An exposed tryptophan on a helix of haloacid dehalogenase from Coriobacteriales marks the site where this nanobody is modelled to sit. All structures and outcomes here are computed rather than measured, with each substitution judged by its predicted interface.

Target sequence: MQGLQAVIFDMDGVLVDSEAAYRRVHEAFFASQGVAVSPEEFDALAGSSRKVERQLYAQWWERSRGERLDGEEIERREDAFWDAHPICYRDIMNPGVPETLDELRRRGYRLAVASSSPLWHIEKVFDECGIAGFFEAVESGDELHQSKPNPEIYLLTLAKLGLPAEVCCAVEDSDPGLTAARRAGLFAIAKREERFGFTQRDADVIVDGIPGVIDAVLGYGK

Starting nanobody: QVQLQESGGGLVQPGGSLRLSCAASGFTFSSADMYWVRQAPEKGLEWVSTIMADGGAIYYKDSVKGRFTVSRDNAKNTLYLQMNSLKPEDAAQYYCARLIGGNPHLYYRGQGTQVTVSS

Structure prediction before any mutation:
């Protein structure tokens, strides 16, 4: 069995803790307005249309404050709050990411990213985190026909690397991402993620943080 | 408070050109990454182009590369999209957009300007 030659990283949840950061700003907005919203109610917004979201905002506002405010106006106030509390991606980079990338590269592993995010956003995150120079290949979900758990993004990344799946691994945190990697024939490393209801059952190995990727890669086939 | 006003749309023949403008106010334009998005009838919003605040990085959707050029004039708080070699599939309502708080899922946009491509 050949050893691994390349490591393909997901971005959100793996390189940066973006979903948790987005949730924190969202929660802080409603707290700042004296509006009580439960974690389950925030979870229920996932996949909702803007129309449904605005209706829920208005209901939550009235419930807590005793006065009606149009959902569009609440949304405008939230937008202003977001502008006053911008995400700095360097501040939410997962611990040990630059050191891990540097160590893997120093050991001769080729590095790539496969992310559902638009290319312009991926490049922005890389610049803010100071990690743009590590990756030989970047695949963005914007240019794909099908999203994770479809393996398309990983198959295109393999093609850019010019490598067979047997010598490559993926680092993911989500169930759709792990399934996509497995379907592409990659060794699937999961970064443990317990906050979002993931099972991570399609992982070949689970690591407790990004530095653990080094040992998972070096231990492959042993 | 944030206001974005698109203009320059119209009817054009296939192969023709249009130049869209977006007048911006209510924020520091020179510090904002700016985007063009579009929406065809009965379709969702589709990203078209991005120009970063410092004028460094410019990105295009593959189907418009070589035909569209995004630019900005920070002195006039104006974003532009030069659209050449227009095709029927380019027909859409075009919006300029500004990302909110660094979250790729949140943005301001204007009312849009209609681009129609027909013979």
């Amino acid at each position: 069995m050949q050893g691994l030659q390349a490591v393909i990283f997901d971005m959100d949840g793996v390189l940066v803790d973006s979903e948790a950061a987005y949730r924190r700003v969202h929660e802080a907005f409603f707290a700042s307005q004296g509006v009580a919203v439960s974690p389950e109610e925030f979870d229920a917004l996932a996949g909702s249309s803007r129309k449904v979201e605005r209706q829920l905002y208005a209901q939550w506002w009235e419930r807590s404050r005793g006065e009606r405010l149009d959902g569009e106006e609440i949304e405008r106030r939230e937008d202003a709050f977001w502008d006053a509390h911008p995400i700095c991606y360097r501040d939410i980079m997962n611990p040990g990411v630059p050191e891990t990338l540097d160590e893997l590269r120093r050991r001769g592993y080729r590095l790539a990213v496969a992310s559902s995010s638009p290319l312009w956003h991926i490049e922005k995150v890389f610049d803010e985190c100071g990690i743009a120079g590590f990756f030989e290949a970047v695949e963005s979900g914007d240019e794909l026909h099908q999203s994770k758990p479809n393996p398309e993004i990983y198959l295109l990344t393999l093609a850019k690397l010019g490598l067979p799946a047997e010598v490559c691994c993926a680092v993911e945190d989500s169930d759709p991402g792990l399934t996509a990697a497995r379907r592409a024939g990659l060794f699937a490393i999961a970064k443990r993620e317990e906050r979002f209801g993931f099972t991570q059952r399609d992982a070949d190995v689970i690591v407790d943080g990004i530095p653990g990727v080094i040992d998972a890669v070096l231990g492959y086939g042993k | 408070q944030v206001q974005l006003q698109e203009s320059g749309g119209g009817l054009v023949q296939p192969g023709g050109s249009l130049r869209l403008s977006c007048a911006a106010s209510g924020f520091t334009f020179s510090s904002a990454d700016m985007y063009w998005v579009r929406q065809a009838p009965e379709k969702g919003l589709e990203w078209v182009s991005t120009i970063m605040a410092d004028g460094g990085a410019i990105y295009y959707k593959d189907s418009v590369k070589g035909r569209f050029t995004v630019s900005r004039d920070n002195a006039k708080n104006t974003l532009y999209l030069q659209m050449n070699s227009l095709k029927p599939e380019d027909a859409a309502q075009y919006y300029c957009a500004r990302l909110i708080g660094g979250n790729p899922h949140l943005y301001y946009r204007g009312q849009g300007t209609q681009v129609t491509v027909s013979s």

Numbering runs sequentially along each chain, without an antibody scheme. That tryptophan, target W120, is surrounded by binder Y35, W47, T50, Y59, L99 and P104. The binder's third hypervariable loop, CDR3, also reaches a second target helix carrying D79, W82 and D83. Every substitution is in the binder, and each mutant is made from and compared with the best design so far.

## Mutant 1: Y107F

Binder Y107, in CDR3, has no consistent contact with the target. With phenylalanine there, the modelled interface improves, and Y107F is carried forward. F107 rests against target W120, so losing the hydroxyl probably helps the ring settle beside the indole.

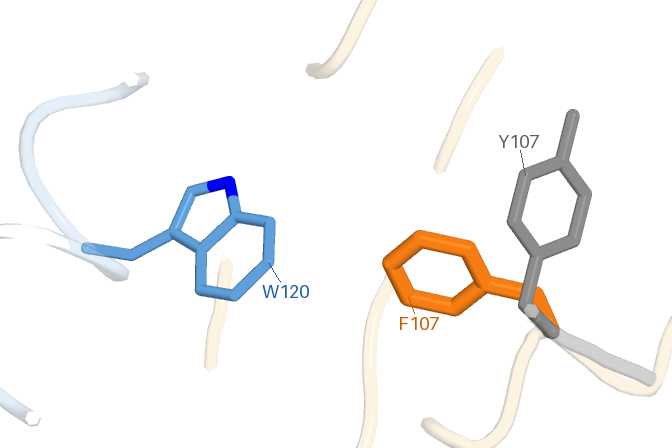
Y107F beside target W120, with the old side chain gray, the new one orange and target residues blue. Dashes in these pictures mark polar contacts in a single prediction; the text follows the consensus of the predictions, so the two can differ.

## Mutant 2: G102F+F107V

In CDR3, G102 hydrogen-bonds through its backbone to target Y89, while F107 touches target W120. The pair is predicted to be severely damaging, and no reliable binding arrangement emerges. Phenylalanine may crowd the loop, or valine may fall short of the tryptophan.

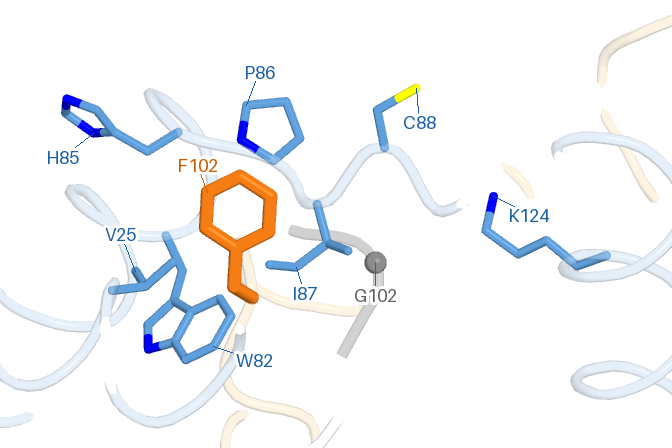
G102F overlaid on the earlier pose, near target W82, I87 and K124.

## Mutant 3: L99P+N103Y

CDR3 residue L99 lies against target W120 and K124, and binder N103 against target Y22 and W82. This mutant is a far poorer predicted binder. It docks differently: P99 meets target R50, while Y103 touches target Y22 and hydrogen-bonds to E19. Proline's constrained backbone could reshape the loop, although tyrosine may also contribute.

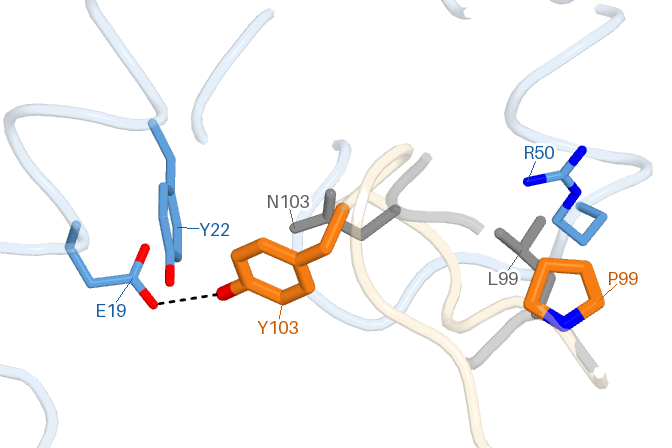
L99P+N103Y near target E19, Y22 and R50, with the old binder overlaid on the new pose.

## Mutant 4: Y59L+G101S+N103D

Y59, in CDR2, contacts target W120 and E123. The backbone of binder G101 bonds to target D83 and I87, and binder N103 meets target Y22 and W82. The modelled interface deteriorates sharply, leaving the docking uncertain. Serine may disfavor a turn that glycine allows, and aspartate brings negative charge toward an acidic helix.

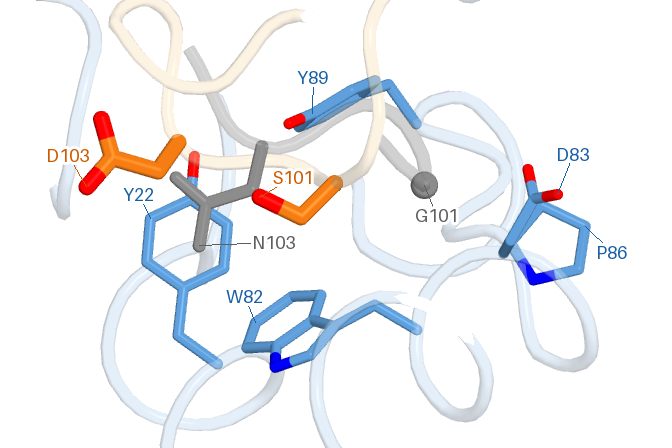
G101S+N103D among target Y22, W82, D83 and Y89.

## Mutant 5: Y59I+L106K

Binder Y59 spans target W120 and E123, while L106, in CDR3, leans on target W82. The combination is predicted to be advantageous and becomes the best design so far. I59 still touches target E123. K106 keeps the contact with target W82 and adds salt bridges to E78 and D79. Lysine plausibly suits this spot because its hydrocarbon stem can cover a ring while its charged tip reaches acids, though neither substitution is tested alone.

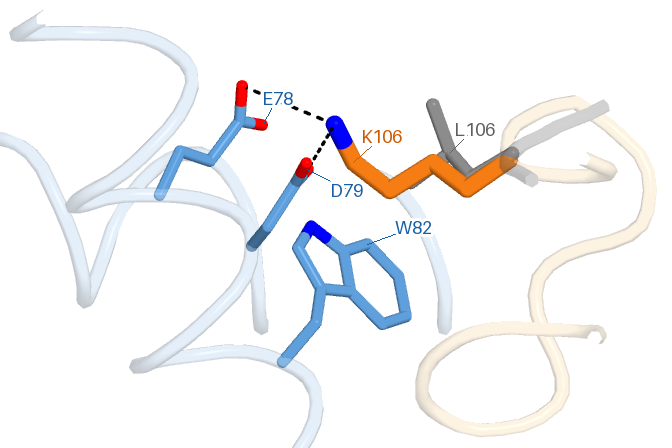
L106K beside target E78, D79 and W82.

## Mutant 6: M52R+I58T+I59Y

Within CDR2, M52 touches target K124 and D127, I58 has no regular partner, and I59 touches target E123. The result is a poorer predicted binder. R52 only grazes target E128, and Y59 only brushes target D127. Binder D33 loses its salt bridge to target K124, and binder Y35 leaves target W120, suggesting that the changes unsettle neighboring contacts.

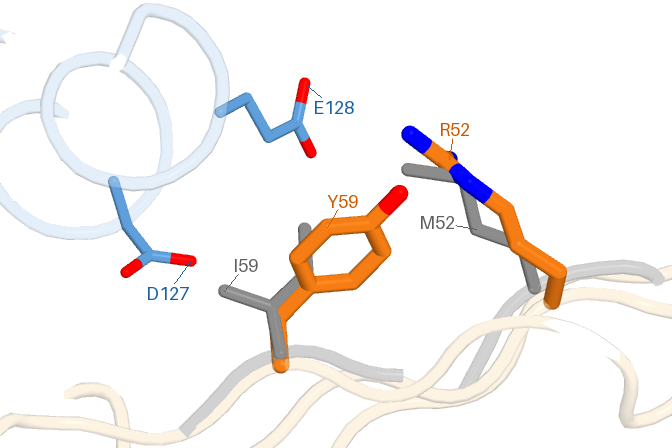
M52R+I59Y near target D127 and E128, with the old binder overlaid on the new pose.

## Mutant 7: G102L+N103E+F107R

Binder G102, N103 and F107 contact target Y89, W82 and W120, respectively. Replacing all three is predicted to be highly damaging. No dependable pose remains to explain why, but bulk at the glycine and charges beside aromatic rings are both plausible costs.

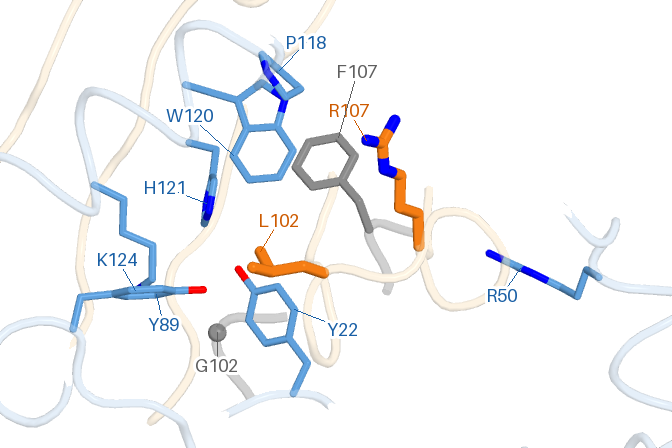
G102L+F107R overlaid on the earlier pose, near target Y89, W120 and H121.

## Mutant 8: R98N+G101L+P104H

In CDR3, R98 forms a salt bridge with target D83, G101 bonds to the backbone of target I87, and P104 nestles against target Y22 and H121. Predicted binding is much poorer, with no trustworthy placement. Removing a charge pair along with a flexible glycine and a rigid proline probably disturbs both the loop's anchoring and its shape.

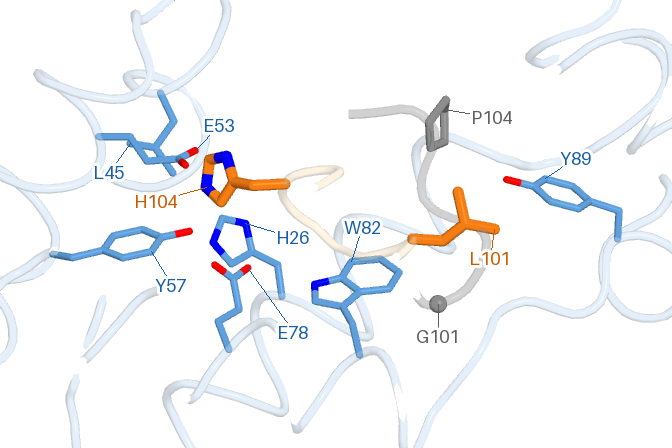
G101L+P104H overlaid on the earlier pose, near target E78, W82 and Y89.

## Mutant 9: D33S+R98K+L99F

D33, in CDR1, pairs with target K124 but lies near the like-charged E128. Binder R98 pairs with target D83, and binder L99 touches target W120 and K124. Here the modelled interface deteriorates greatly, and the pose is unresolved. Lysine keeps the charge and phenylalanine the hydrophobicity, so their altered shapes, or the loss of the aspartate, may be responsible.

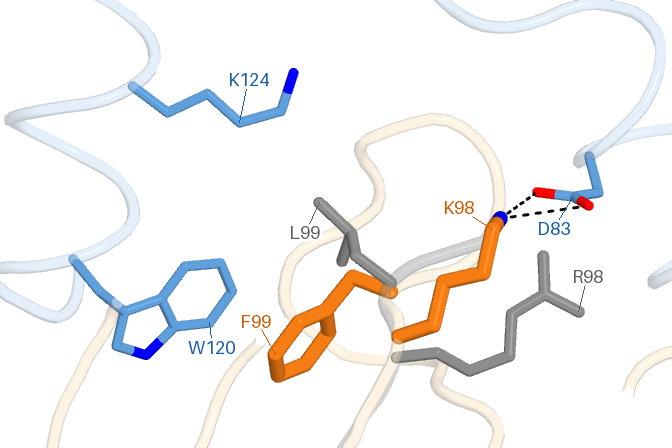
R98K+L99F beside target D83, W120 and K124.

## Mutant 10: D33W+M52R+I59Y

Binder D33 sits by target K124 and E128, M52 against target K124 and D127, and I59 against target E123. This is a far better predicted binder, and all three substitutions are carried forward. W33 lies across target K124 and D127, R52 forms a salt bridge with target D127, and Y59 touches target E123. Binder G101 also regains its bond to target D83.

Tryptophan may help by covering the lysine's stem while removing repulsion from target E128. Mutant 6 shares M52R+I59Y, so their value seems to depend on context: having W33, keeping I58, or both.

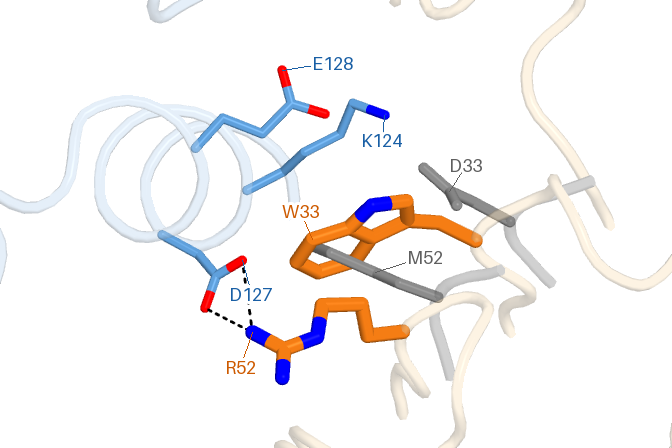
D33W+M52R beside target K124, D127 and E128.

## Mutant 11: R52L+K106L

Binder R52 pairs with target D127, and K106 with target E78 and D79 while resting on W82. Two leucines are predicted to be very damaging. L52 finds no lasting partner, and L106 retains only target W82. The lost salt bridges are the likely cause, though their separate shares are unknown.

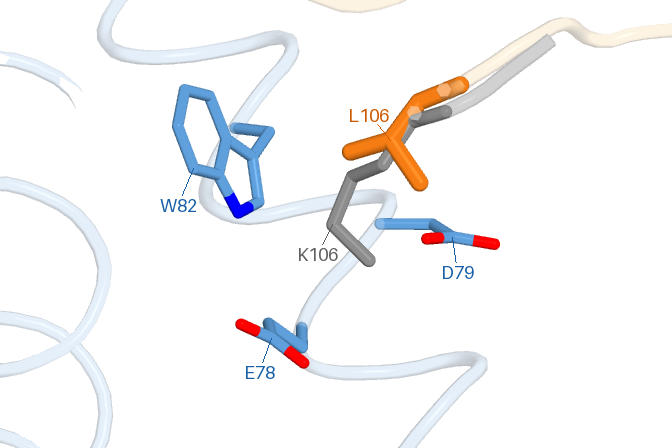
K106L beside target E78, D79 and W82.

## Mutant 12: W33N+N103Y+K106R

Binder W33 covers target K124 and D127. Binder N103 and K106 both touch target W82, and the lysine also pairs with target E78 and D79. The modelled interface deteriorates severely, and no convincing pose is found. Arginine preserves the charge, so the missing indole or added bulk in CDR3 may be to blame.

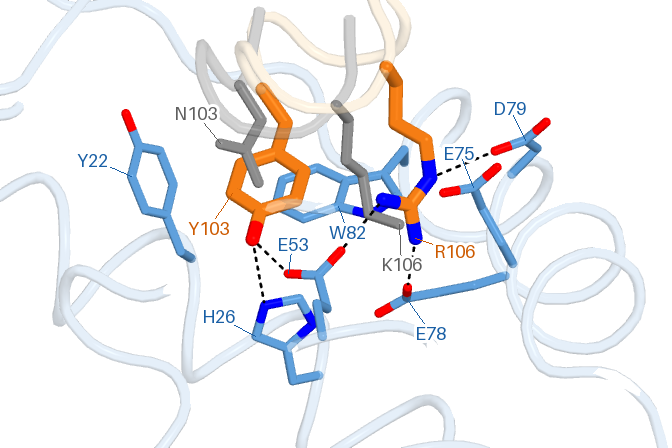
N103Y+K106R among target Y22, E78, D79 and W82.

## Mutant 13: N103I+K106Y

Again, binder N103 and K106 share target W82, with the lysine bridging to target E78 and D79. These substitutions are predicted to be tolerated, with about the same result, and are not kept. I103 contacts target Y22, W82 and I87, while Y106 touches target R50 and hydrogen-bonds to D79. The new contacts may offset the lost salt bridges.

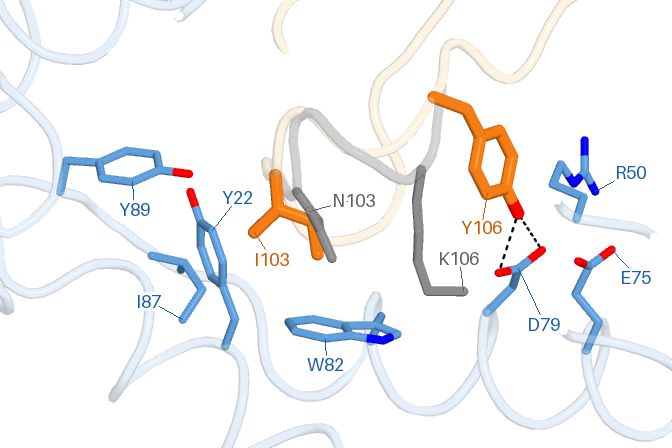
N103I+K106Y among target Y22, R50, D79, W82 and I87.

## Mutant 14: Y35M+N103E+K106H

Y35, in CDR1, flanks target W120, while binder N103 and K106 sit at target W82, the lysine also reaching E78 and D79. A much poorer predicted binder results. M35 keeps target W120, E103 touches target Y22 and W82, and H106 hydrogen-bonds to target D79 and W82. However, the lysine's salt bridges vanish, as do the bonds from binder G101 to target D83 and I87. A more negative loop may sit badly on this acidic surface.

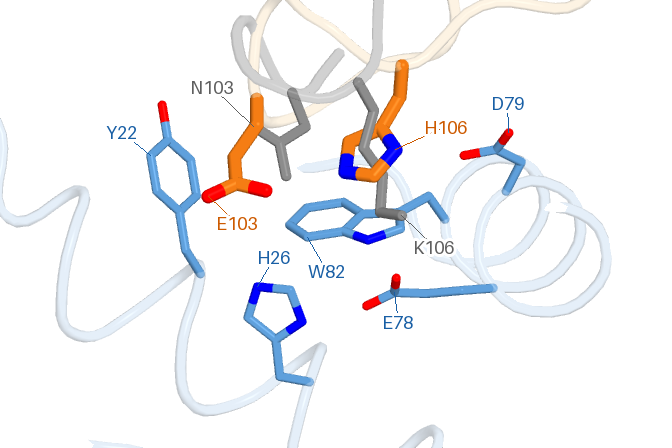
N103E+K106H among target Y22, E78, D79 and W82.

## Mutant 15: L99P+N103Y+H105G

Along CDR3, L99, N103 and H105 touch target W120, W82 and Y22, respectively. The modelled interface deteriorates markedly. Y103 meets target Y22 and W82, but P99 has no stable contact and G105 only skims target R50 and W120. Binder G101 also loses target D83, consistent with a distorted loop, as suspected in mutant 3.

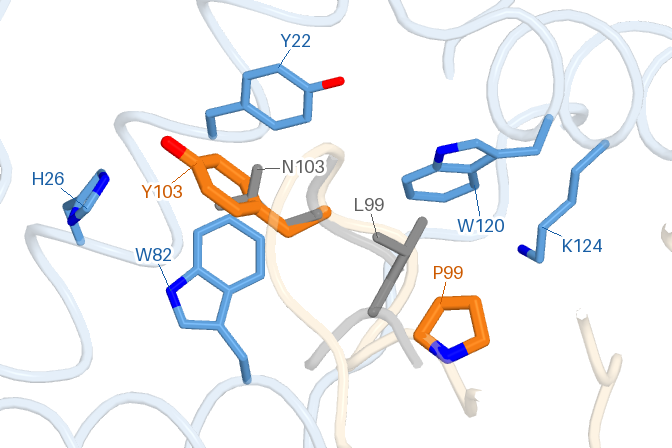
L99P+N103Y near target Y22, W82, W120 and K124.

## Mutant 16: W33K+Y59H

Binder W33 rests on target K124 and D127, and Y59 on target E123. This pair is predicted to be strongly damaging. The pose shifts: K33 scarcely reaches target E128, H59 hydrogen-bonds to target D127, and binder R52 loses its salt bridge. Replacing a broad ring with a positive charge near target K124 may drive the movement.

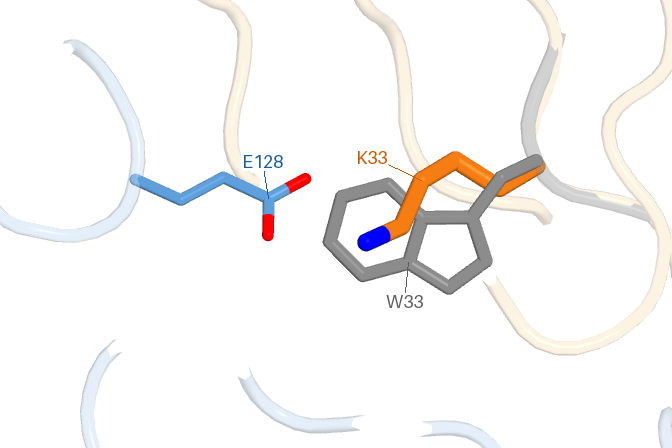
W33K near target E128, with the old binder overlaid on the new pose.

## What the predictions favor

The best design overall is mutant 10, a far better predicted binder than the start, with a confidently modelled interface. It carries D33W+M52R+L106K+Y107F, with position 59 back at tyrosine.

Final nanobody: QVQLQESGGGLVQPGGSLRLSCAASGFTFSSAWMYWVRQAPEKGLEWVSTIRADGGAIYYKDSVKGRFTVSRDNAKNTLYLQMNSLKPEDAAQYYCARLIGGNPHKFYRGQGTQVTVSS

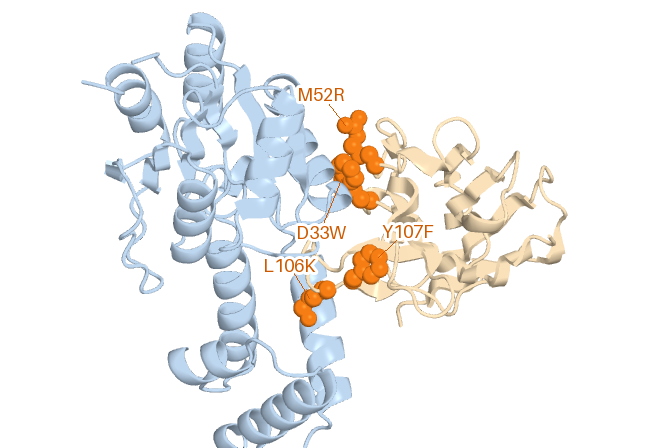
The final complex, with the target pale blue, the binder pale orange and side chains that differ from the start as orange spheres.

The predictions favor aromatic and nonpolar packing around target W120, supplied by binder Y35, W47, L99 and P104. Phenylalanine over tyrosine at binder 107 is the only preference tested alone, although F107 is not among the final design's steady contacts. They also favor a broad ring at binder 33, over target K124 and D127, together with positive side chains facing the target's acids: R52 for D127, R98 for D83, and K106 for E78 and D79. Tyrosine at binder 106 is a tolerated alternative alongside isoleucine at 103.

Binder 101 and 102 appear best left as glycines, with backbones bonded to target D83, I87 and Y89. The binder changes to avoid are bulk at those glycines, proline at 99, acids or tyrosine at 103, and removing salt bridges without compensating contacts. Each of these cautions rests on combined substitutions, so none is established individually.